The target was an ATP-binding protein from Pseudomonadota: MGMSRDTLMKYLTEAFPDAEITLTDLAGDDNHWQAEIVSTAFAGVPRVRQHQMVYDALKGDMGGVLHALALKTRAP

The starting binder was an antibody Fv: VH: EVQLVQSGAEVKKPGESLKISCKGSGYNFAYHFIGWVRQMPGKGLEWMGDIMPVQGSIYYSEKFKVQVTISADKSISTAYLQWSSLKASDTAMYYCARGSGGHSNQKDYWGQGTLVTVSS VL: DIVMTQTPLSLSVTPGQPASISCRSSQSLVFVDGANNLHWYLQKPGQSPQLLIYEASNRFEGVPDRFSGSGSGTDFTLKISRVEAEDVGVYYCMQTIAKSNTFGQGTKVEIK

Backbone model:
Amino acid sequence: MGMSRDTLMKYLTEAFPDAEITLTDLAGDDNHWQAEIVSTAFAGVPRVRQHQMVYDALKGDMGGVLHALALKTRAP
Amino acid sequence: EVQLVQSGAEVKKPGESLKISCKGSGYNFAYHFIGWVRQMPGKGLEWMGDIMPVQGSIYYSEKFKVQVTISADKSISTAYLQWSSLKASDTAMYYCARGSGGHSNQKDYWGQGTLVTVSS
Amino acid sequence: DIVMTQTPLSLSVTPGQPASISCRSSQSLVFVDGANNLHWYLQKPGQSPQLLIYEASNRFEGVPDRFSGSGSGTDFTLKISRVEAEDVGVYYCMQTIAKSNTFGQGTKVEIK
Repeated sequence: MGMSRDTLMKYLTEAFPDAEITLTDLAGDDNHWQAEIVSTAFAGVPRVRQHQMVYDALKGDMGGVLHALALKTRAP
Repeated sequence: EVQLVQSGAEVKKPGESLKISCKGSGYNFAYHFIGWVRQMPGKGLEWMGDIMPVQGSIYYSEKFKVQVTISADKSISTAYLQWSSLKASDTAMYYCARGSGGHSNQKDYWGQGTLVTVSS
Repeated sequence: DIVMTQTPLSLSVTPGQPASISCRSSQSLVFVDGANNLHWYLQKPGQSPQLLIYEASNRFEGVPDRFSGSGSGTDFTLKISRVEAEDVGVYYCMQTIAKSNTFGQGTKVEIK
């Protein structure tokens, strides 16, 4: 079972309120998402830790579903 | 040049508190992780945790997360490692190390170490 | 935690001979960008650790080219093509892929 764009956007926006977020449904199934997140929170942060910050912000609530989330993270 | 300068050696008794410091210079301190690494006498290296000063993000080793507090004050470019109640088993050398700004957060520059001795 | 296993734990080398140290991880260390989050450090007697190799194969600035790293996934190797007296110390691998980082047990290199 997938997660809707609106629900995922809500989680990411709450976690990164300054962020510019682009969500792409990679398979058209509400199950395989790419999230591009541009946030000042990532300034100076190594890519591994940037991804960890996103997963921590989602609190693992998307555990099994999160295996289908591709991340592109950067600072502005 | 990047430098990490740690506070001096400490001799303490069990039950006492302690806060040791690591001051960074020669780079943008707030935007690099600072990690703490323990080395018990004659033993290998153990990662304790790291902090990103600008966000205050802290990652702890499970082994150390209830035993120590990691903090930073970016206004004076200083990271801290703190115990509320020392044990004899805390006797060790403690290093701070700077995480790279690259993808992998490897520790590229290290402090000189702070020897902490805890004995009755 | 990801377990990092080094072999051998101790190595005695005639100067000028090669040395090879293995590091194996309990989980893959490859990040989504293809980089191996495996790093090598040397701690010389009485000194702080120093970075030698990052991301499995990249030499850190100032590290002599007799040091090289290879491997991917779970199996990694540090090689010293010709051991010199200044290379004595304990070598550690470290992973930074997980939230909790871990070191290997260390490999002590001595000159015989």

The site lay along target T40 to D56, where a loop, A43 to P46, joined two helical segments. Binder residues are marked heavy or light and numbered sequentially along each chain; unmarked residues are the target's. All structures and outcomes here were computed predictions, untested by experiment. Each design was built on the best one so far, called the parent.

Design 1 combined heavy D50N and heavy N105F. The aspartate had formed a salt bridge with R49, and the asparagine had rested against P46. Modeling suggested that the binder lost affinity. It could not be placed reliably, and either the lost charge or the added bulk may have been responsible.

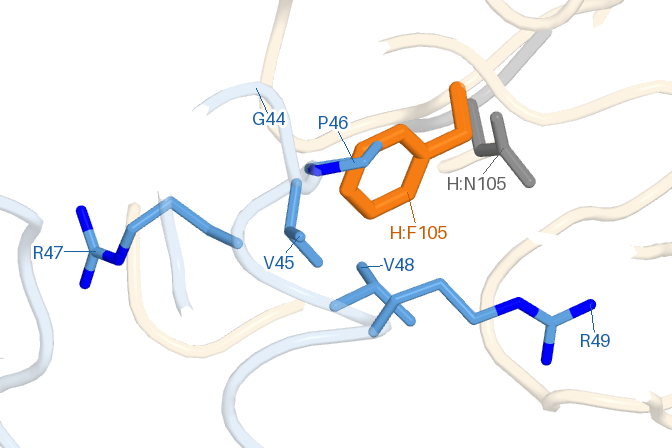
Heavy N105F overlaid on the parent's pose near G44 to R49, with the old side chain gray, the new orange and the target blue. Only one of the repeated predictions is pictured each time, with dashes for its possible hydrogen bonds; only those that persist from model to model count as bonds in the text.

Design 2 made heavy Y31A, heavy H103G and heavy N105D, whose old residues had met A43 and G44, the R47 backbone, and P46, respectively. The variant performed on par with the parent in prediction and was not kept. The alanine only grazed G44, and light I97 lost its hydrogen bond to Q52. The P46 contact survived, as did the R47 bond, which needed no side chain.

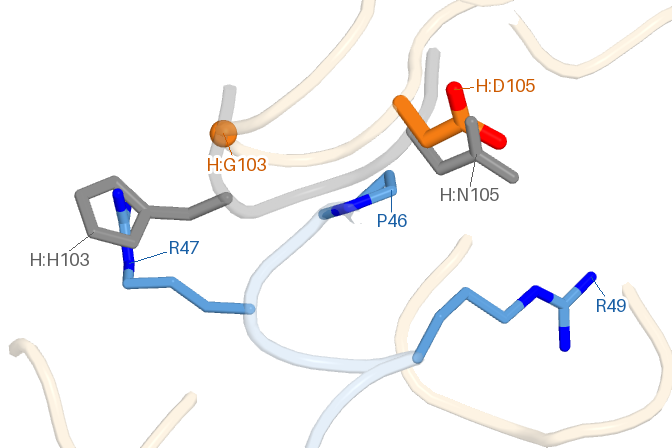
Heavy H103G and heavy N105D beside P46, R47 and R49.

Design 3 introduced light V32L, at the edge of H51, and light A98Y, where alanine had brushed R49 and Q52. What followed was much looser predicted binding. No dependable pose emerged; perhaps the tyrosine lacked room.

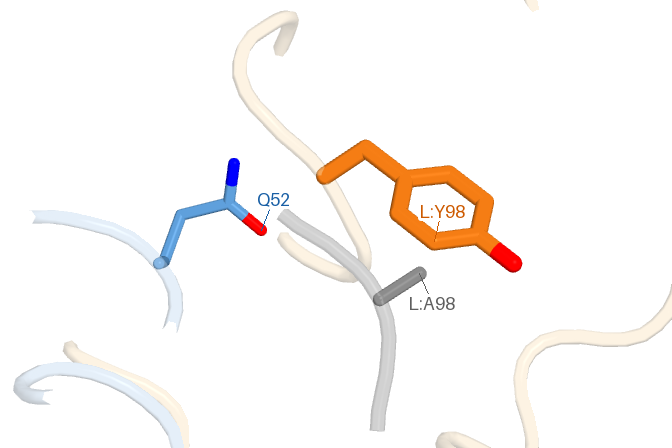
Light A98Y beside Q52.

Design 4 paired light F31Y with light K99E. The phenylalanine had lain against R47, V48 and H51, while the lysine had contacted R49 and Q52 and formed a salt bridge with D56. In a word, the prediction was worse. The pose was uncertain, though glutamate would be expected to repel D56.

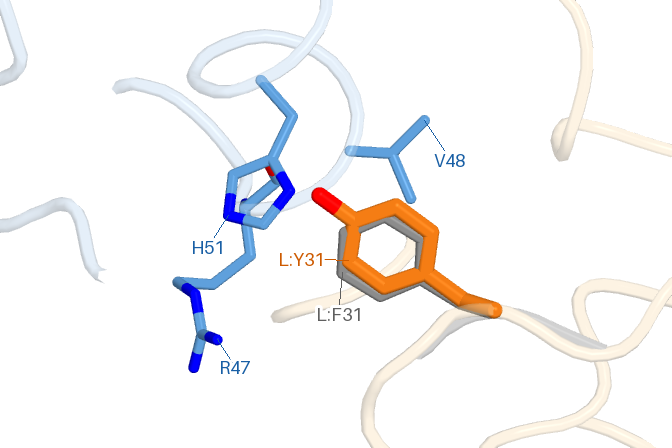
Light F31Y overlaid on the parent's pose near R47, V48 and H51.

Design 5 made heavy M52F, at a contact with V45, and heavy H103D, at the backbone bond to R47. Modeling suggested a gain in affinity, and this became the parent. The phenylalanine covered both G44 and V45, while the aspartate leaned on R47 and added a backbone bond to V48. A flat ring may suit the exposed glycine, and an acid the nearby arginine, but neither edit was tested alone.

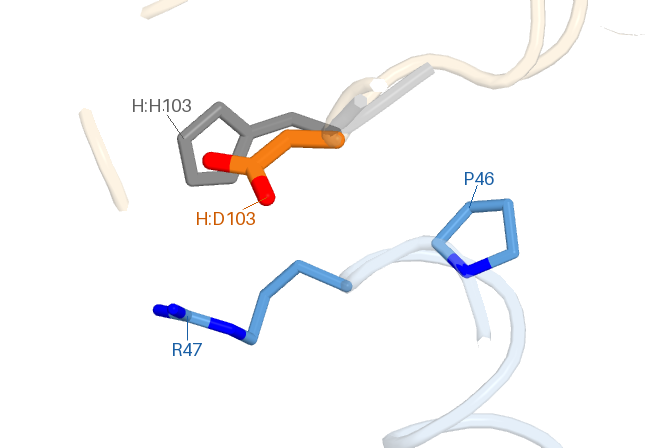
Heavy H103D beside P46 and R47.

Design 6 combined heavy D103Y, at those R47 and V48 contacts, with light V32L near H51. The variant was predicted to perform worse than the parent. The leucine reached A70 and light F31 shifted from R47 toward Y55 and L66, while the R47 backbone bond and the heavy Y31 contact with A43 disappeared. The new contacts apparently did not repay those losses.

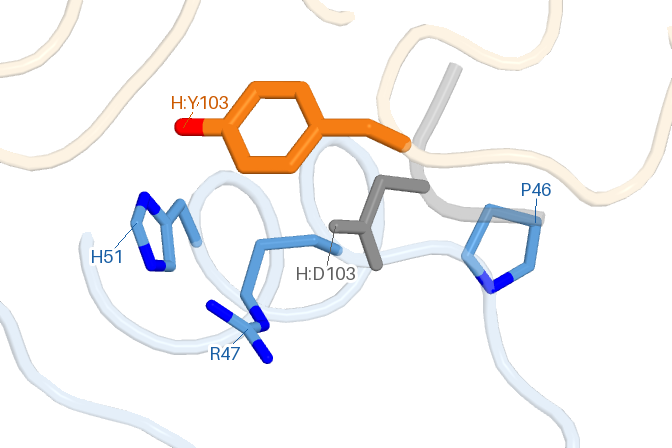
Heavy D103Y beside P46, R47 and H51.

Design 7 introduced heavy F52Y, over G44 and V45, and light A98H, close to R49 and Q52. The computed result was looser binding. Without a reliable pose, the cause stayed unclear.

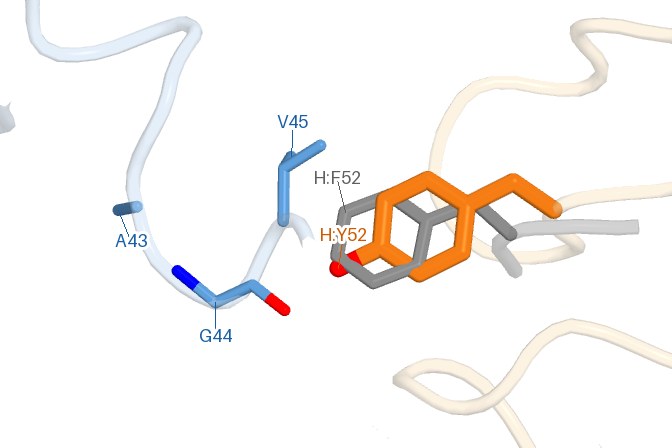
Heavy F52Y beside A43, G44 and V45.

Design 8 carried only heavy S104I, replacing a serine that had just reached V48. The prediction, in short, was far worse. The binder found no clear placement, suggesting that this position needed a small or polar residue.

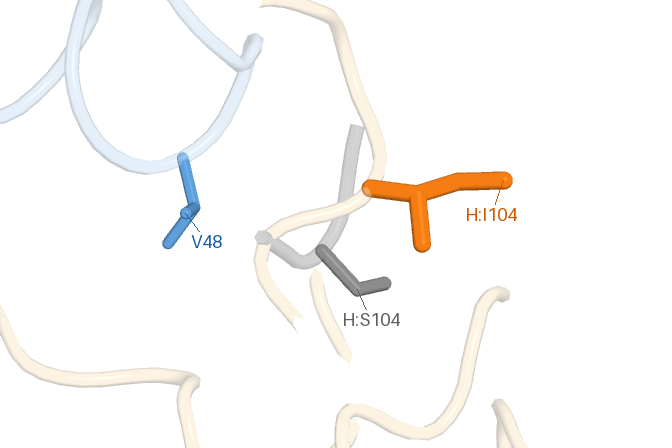
Heavy S104I overlaid on the parent's pose near V48.

Design 9 joined heavy Q55L, where glutamine had hydrogen-bonded to the A41 backbone, with light F31Y, against R47, V48 and H51. Modeling indicated a loss of affinity and left the pose unresolved. Both designs containing light F31Y had now lost ground, hinting that its hydroxyl fitted poorly.

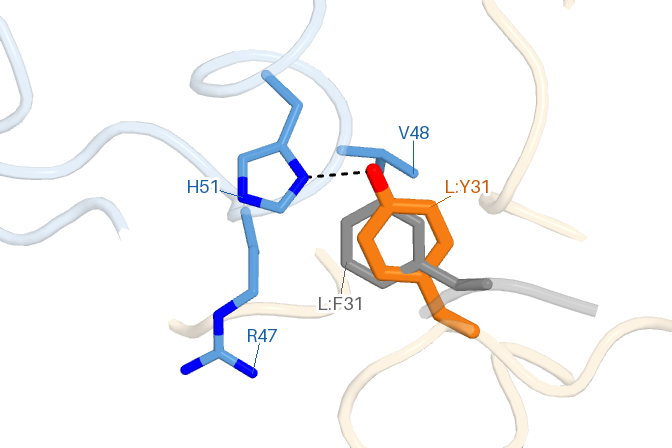
Light F31Y beside R47, V48 and H51.

Design 10 made heavy V54R at a position with no persistent target contact. The variant was predicted to outperform the parent and replaced it. The arginine hydrogen-bonded to the T40 backbone, probably because its long side chain could reach where valine could not. Elsewhere, light D33 gained a salt bridge with R47, while heavy D103 loosened its hold on R47 and V48.

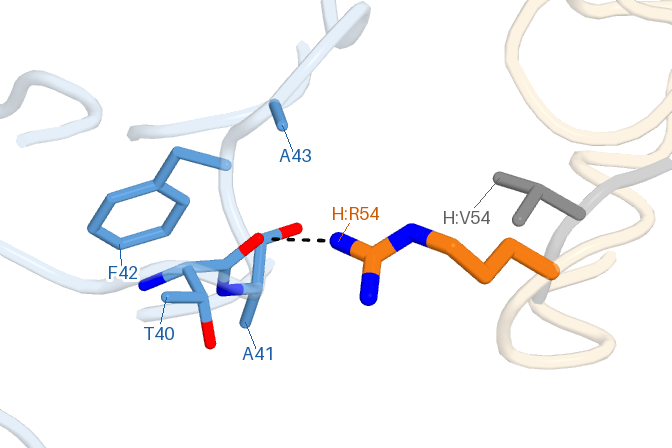
Heavy V54R beside T40 to A43.

Design 11 introduced heavy R54T and light D33W, at the T40 bond and the R47 salt bridge. Much looser binding was predicted. The threonine made no lasting contact, and the tryptophan merely lay against R47. Losing both polar links probably outweighed the contacts gained by heavy D103 and light A98.

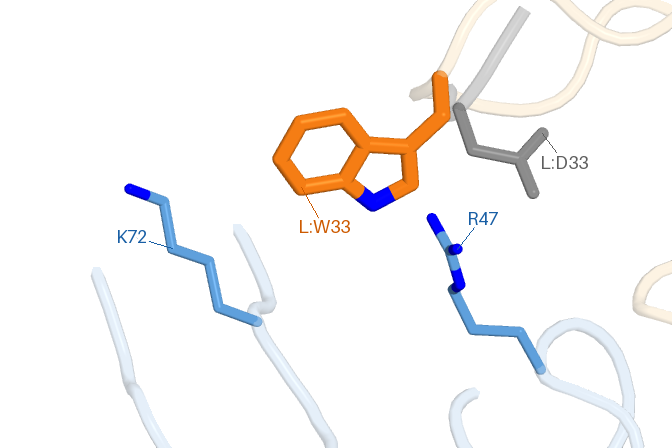
Light D33W beside R47 and K72.

Design 12 tested heavy D103I alone, where the parent's aspartate only skimmed P46 and R47. Put briefly, the computed outcome was far worse, with no trustworthy pose. Histidine, glycine and aspartate had all been tolerated, so a branched, hydrophobic residue may have disturbed the loop's backbone bonding.

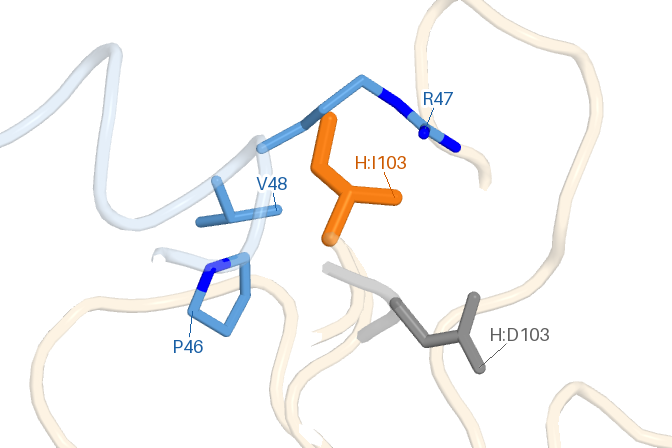
Heavy D103I overlaid on the parent's pose near P46, R47 and V48.

Design 13 combined heavy R54M, light V32K and light D33E, whose old residues had bonded to T40, grazed H51 and paired with R47, respectively. Modeling suggested that affinity fell. The lysine bonded to the L71 backbone, but neither methionine nor glutamate held a steady contact. Keeping the negative charge was apparently not enough to keep the salt bridge.

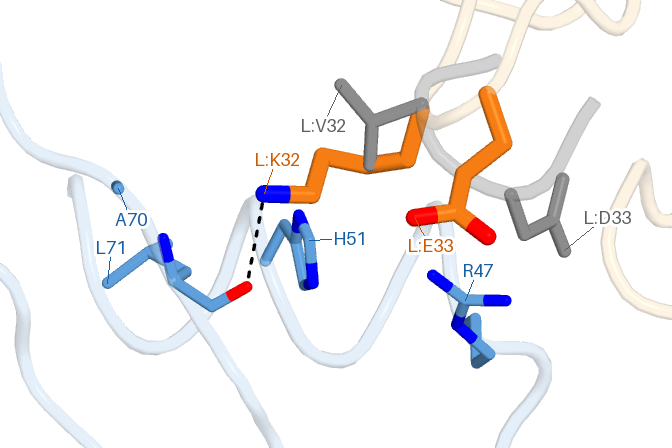
Light V32K and light D33E with R47, H51, A70 and L71.

Design 14 made heavy Q55V, at the A41 bond, and light F31I, at the R47, V48 and H51 patch. The variant fared worse than the parent in prediction. The valine had no stable partner, the isoleucine retained only H51, and heavy R54 let go of T40. Isoleucine seemed unable to span the patch as the ring had.

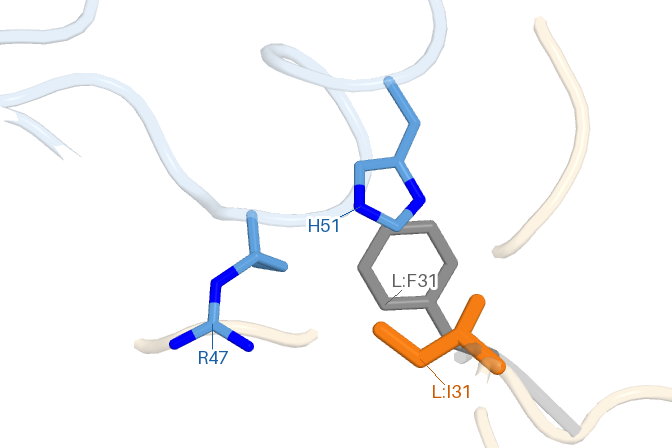
Light F31I near R47 and H51, with the parent overlaid on the new pose.

Design 15 introduced heavy F33W, heavy S104W and light K99H. The phenylalanine had sat against P46 and R49, the serine had brushed P46, and the lysine had engaged R49, Q52 and D56. Predicted binding became far looser, and no pose was convincing. Crowding and loss of the D56 salt bridge were both plausible causes.

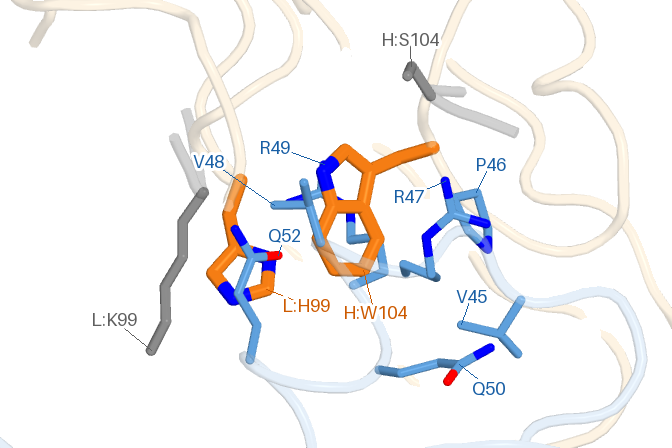
Light K99H and heavy S104W overlaid on the parent's pose near V45 to Q50 and Q52.

Design 16 combined heavy D50L at the R49 salt bridge, heavy R54F at the T40 bond, and light F31E against R47, V48 and H51. The prediction came down to two words: far worse. The pose was undefined, and since each edit removed the chemistry behind a contact, none could be singled out.

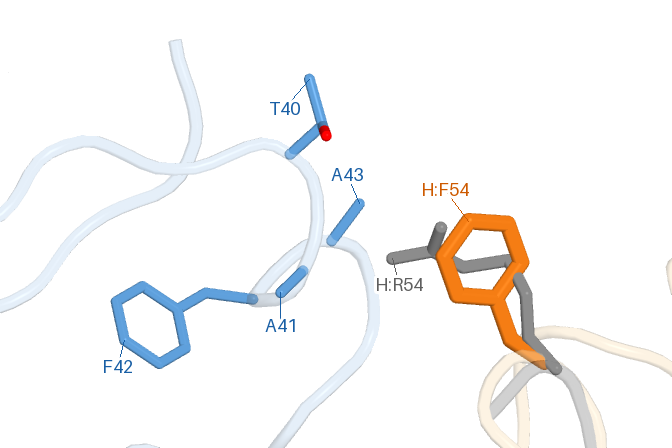
Heavy R54F overlaid on the parent's pose near T40 to A43.

Design 17 paired heavy Q55L, at the A41 bond, with heavy S57Y, where serine had no regular partner. Modeling suggested that the binder gained affinity, and both edits were carried forward. The tyrosine settled against M53, the leucine lightly met A41, V45 and M53, and heavy R54 gained a bond to the A43 backbone. Covering this nonpolar patch may have repaid the lost glutamine bond. The result also cast further suspicion on light F31Y in design 9.

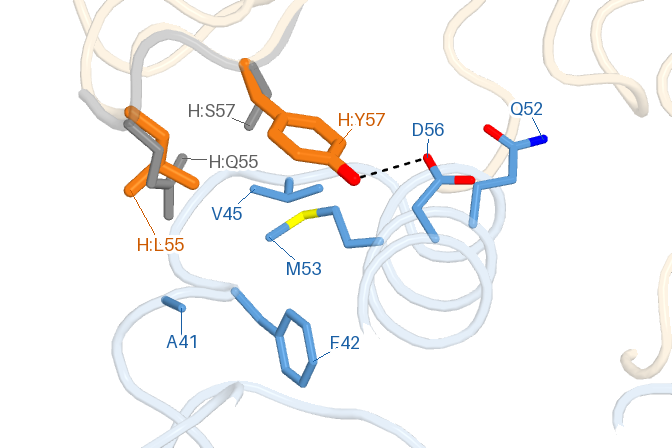
Heavy Q55L and heavy S57Y near A41, V45, M53 and D56.

Design 18 made heavy Y57V, at the M53 contact, with light N37L and light A98S, where asparagine had grazed V48 and alanine R49 and Q52. The variant was predicted to perform better than the parent and was kept. The valine scarcely reached M53, but the leucine fitted against V48 and the serine made a backbone hydrogen bond to Q52. A nonpolar partner for V48 plausibly helped, though no edit was isolated.

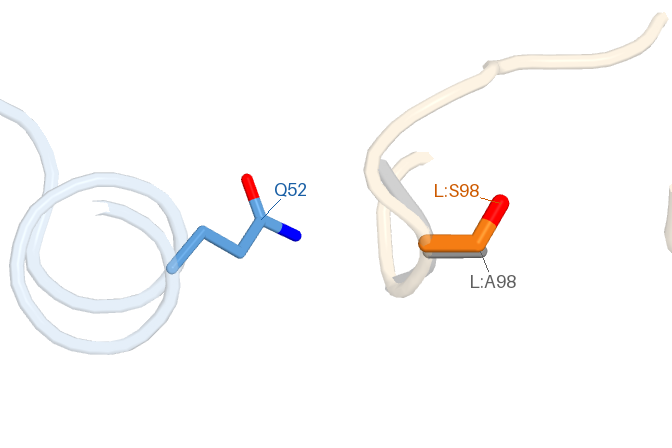
Light A98S beside Q52.

Design 18 was the best overall, predicted to be far better than the start: VH: EVQLVQSGAEVKKPGESLKISCKGSGYNFAYHFIGWVRQMPGKGLEWMGDIFPRLGVIYYSEKFKVQVTISADKSISTAYLQWSSLKASDTAMYYCARGSGGDSNQKDYWGQGTLVTVSS VL: DIVMTQTPLSLSVTPGQPASISCRSSQSLVFVDGANLLHWYLQKPGQSPQLLIYEASNRFEGVPDRFSGSGSGTDFTLKISRVEAEDVGVYYCMQTISKSNTFGQGTKVEIK

It carried heavy M52F, V54R, Q55L, S57V and H103D, and light N37L and A98S.

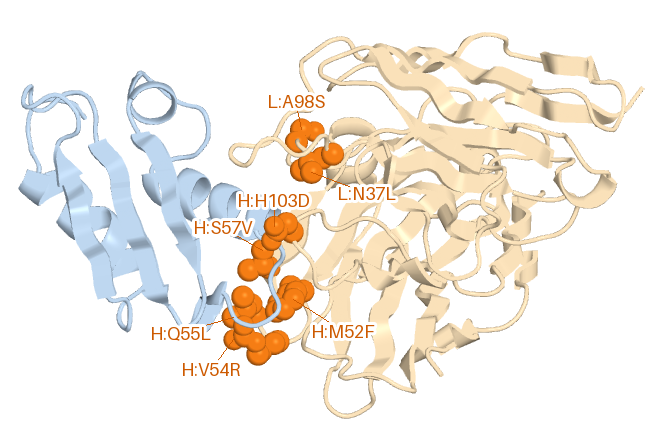
The final complex, with the target pale blue, the binder pale orange and side chains changed from the start as orange spheres.

The predictions favored nonpolar cover for the target's loop and adjoining helices: heavy F52 over G44 and V45, heavy F33 on P46 and R49, heavy L55 against A41 and M53, light L37 on V48, and light F31 across R47, V48 and H51. They also favored complementary charges, with heavy D50 facing R49, heavy D103 facing R47 and light K99 facing D56. A long hydrogen-bond donor, heavy R54, reached the backbone of T40, A41 and A43, and was the only gain traced to a single edit. Heavy Y59 bonded to M53 and D56, while light I97 and light S98 held Q52 through backbone bonds.

The clearest things to avoid were isoleucine at heavy 103 or heavy 104, even though the parent residues had made little contact there. Less certainly, because those edits came in groups, the predictions disfavored removing the salt bridges, replacing light F31 or putting a ring at light 98.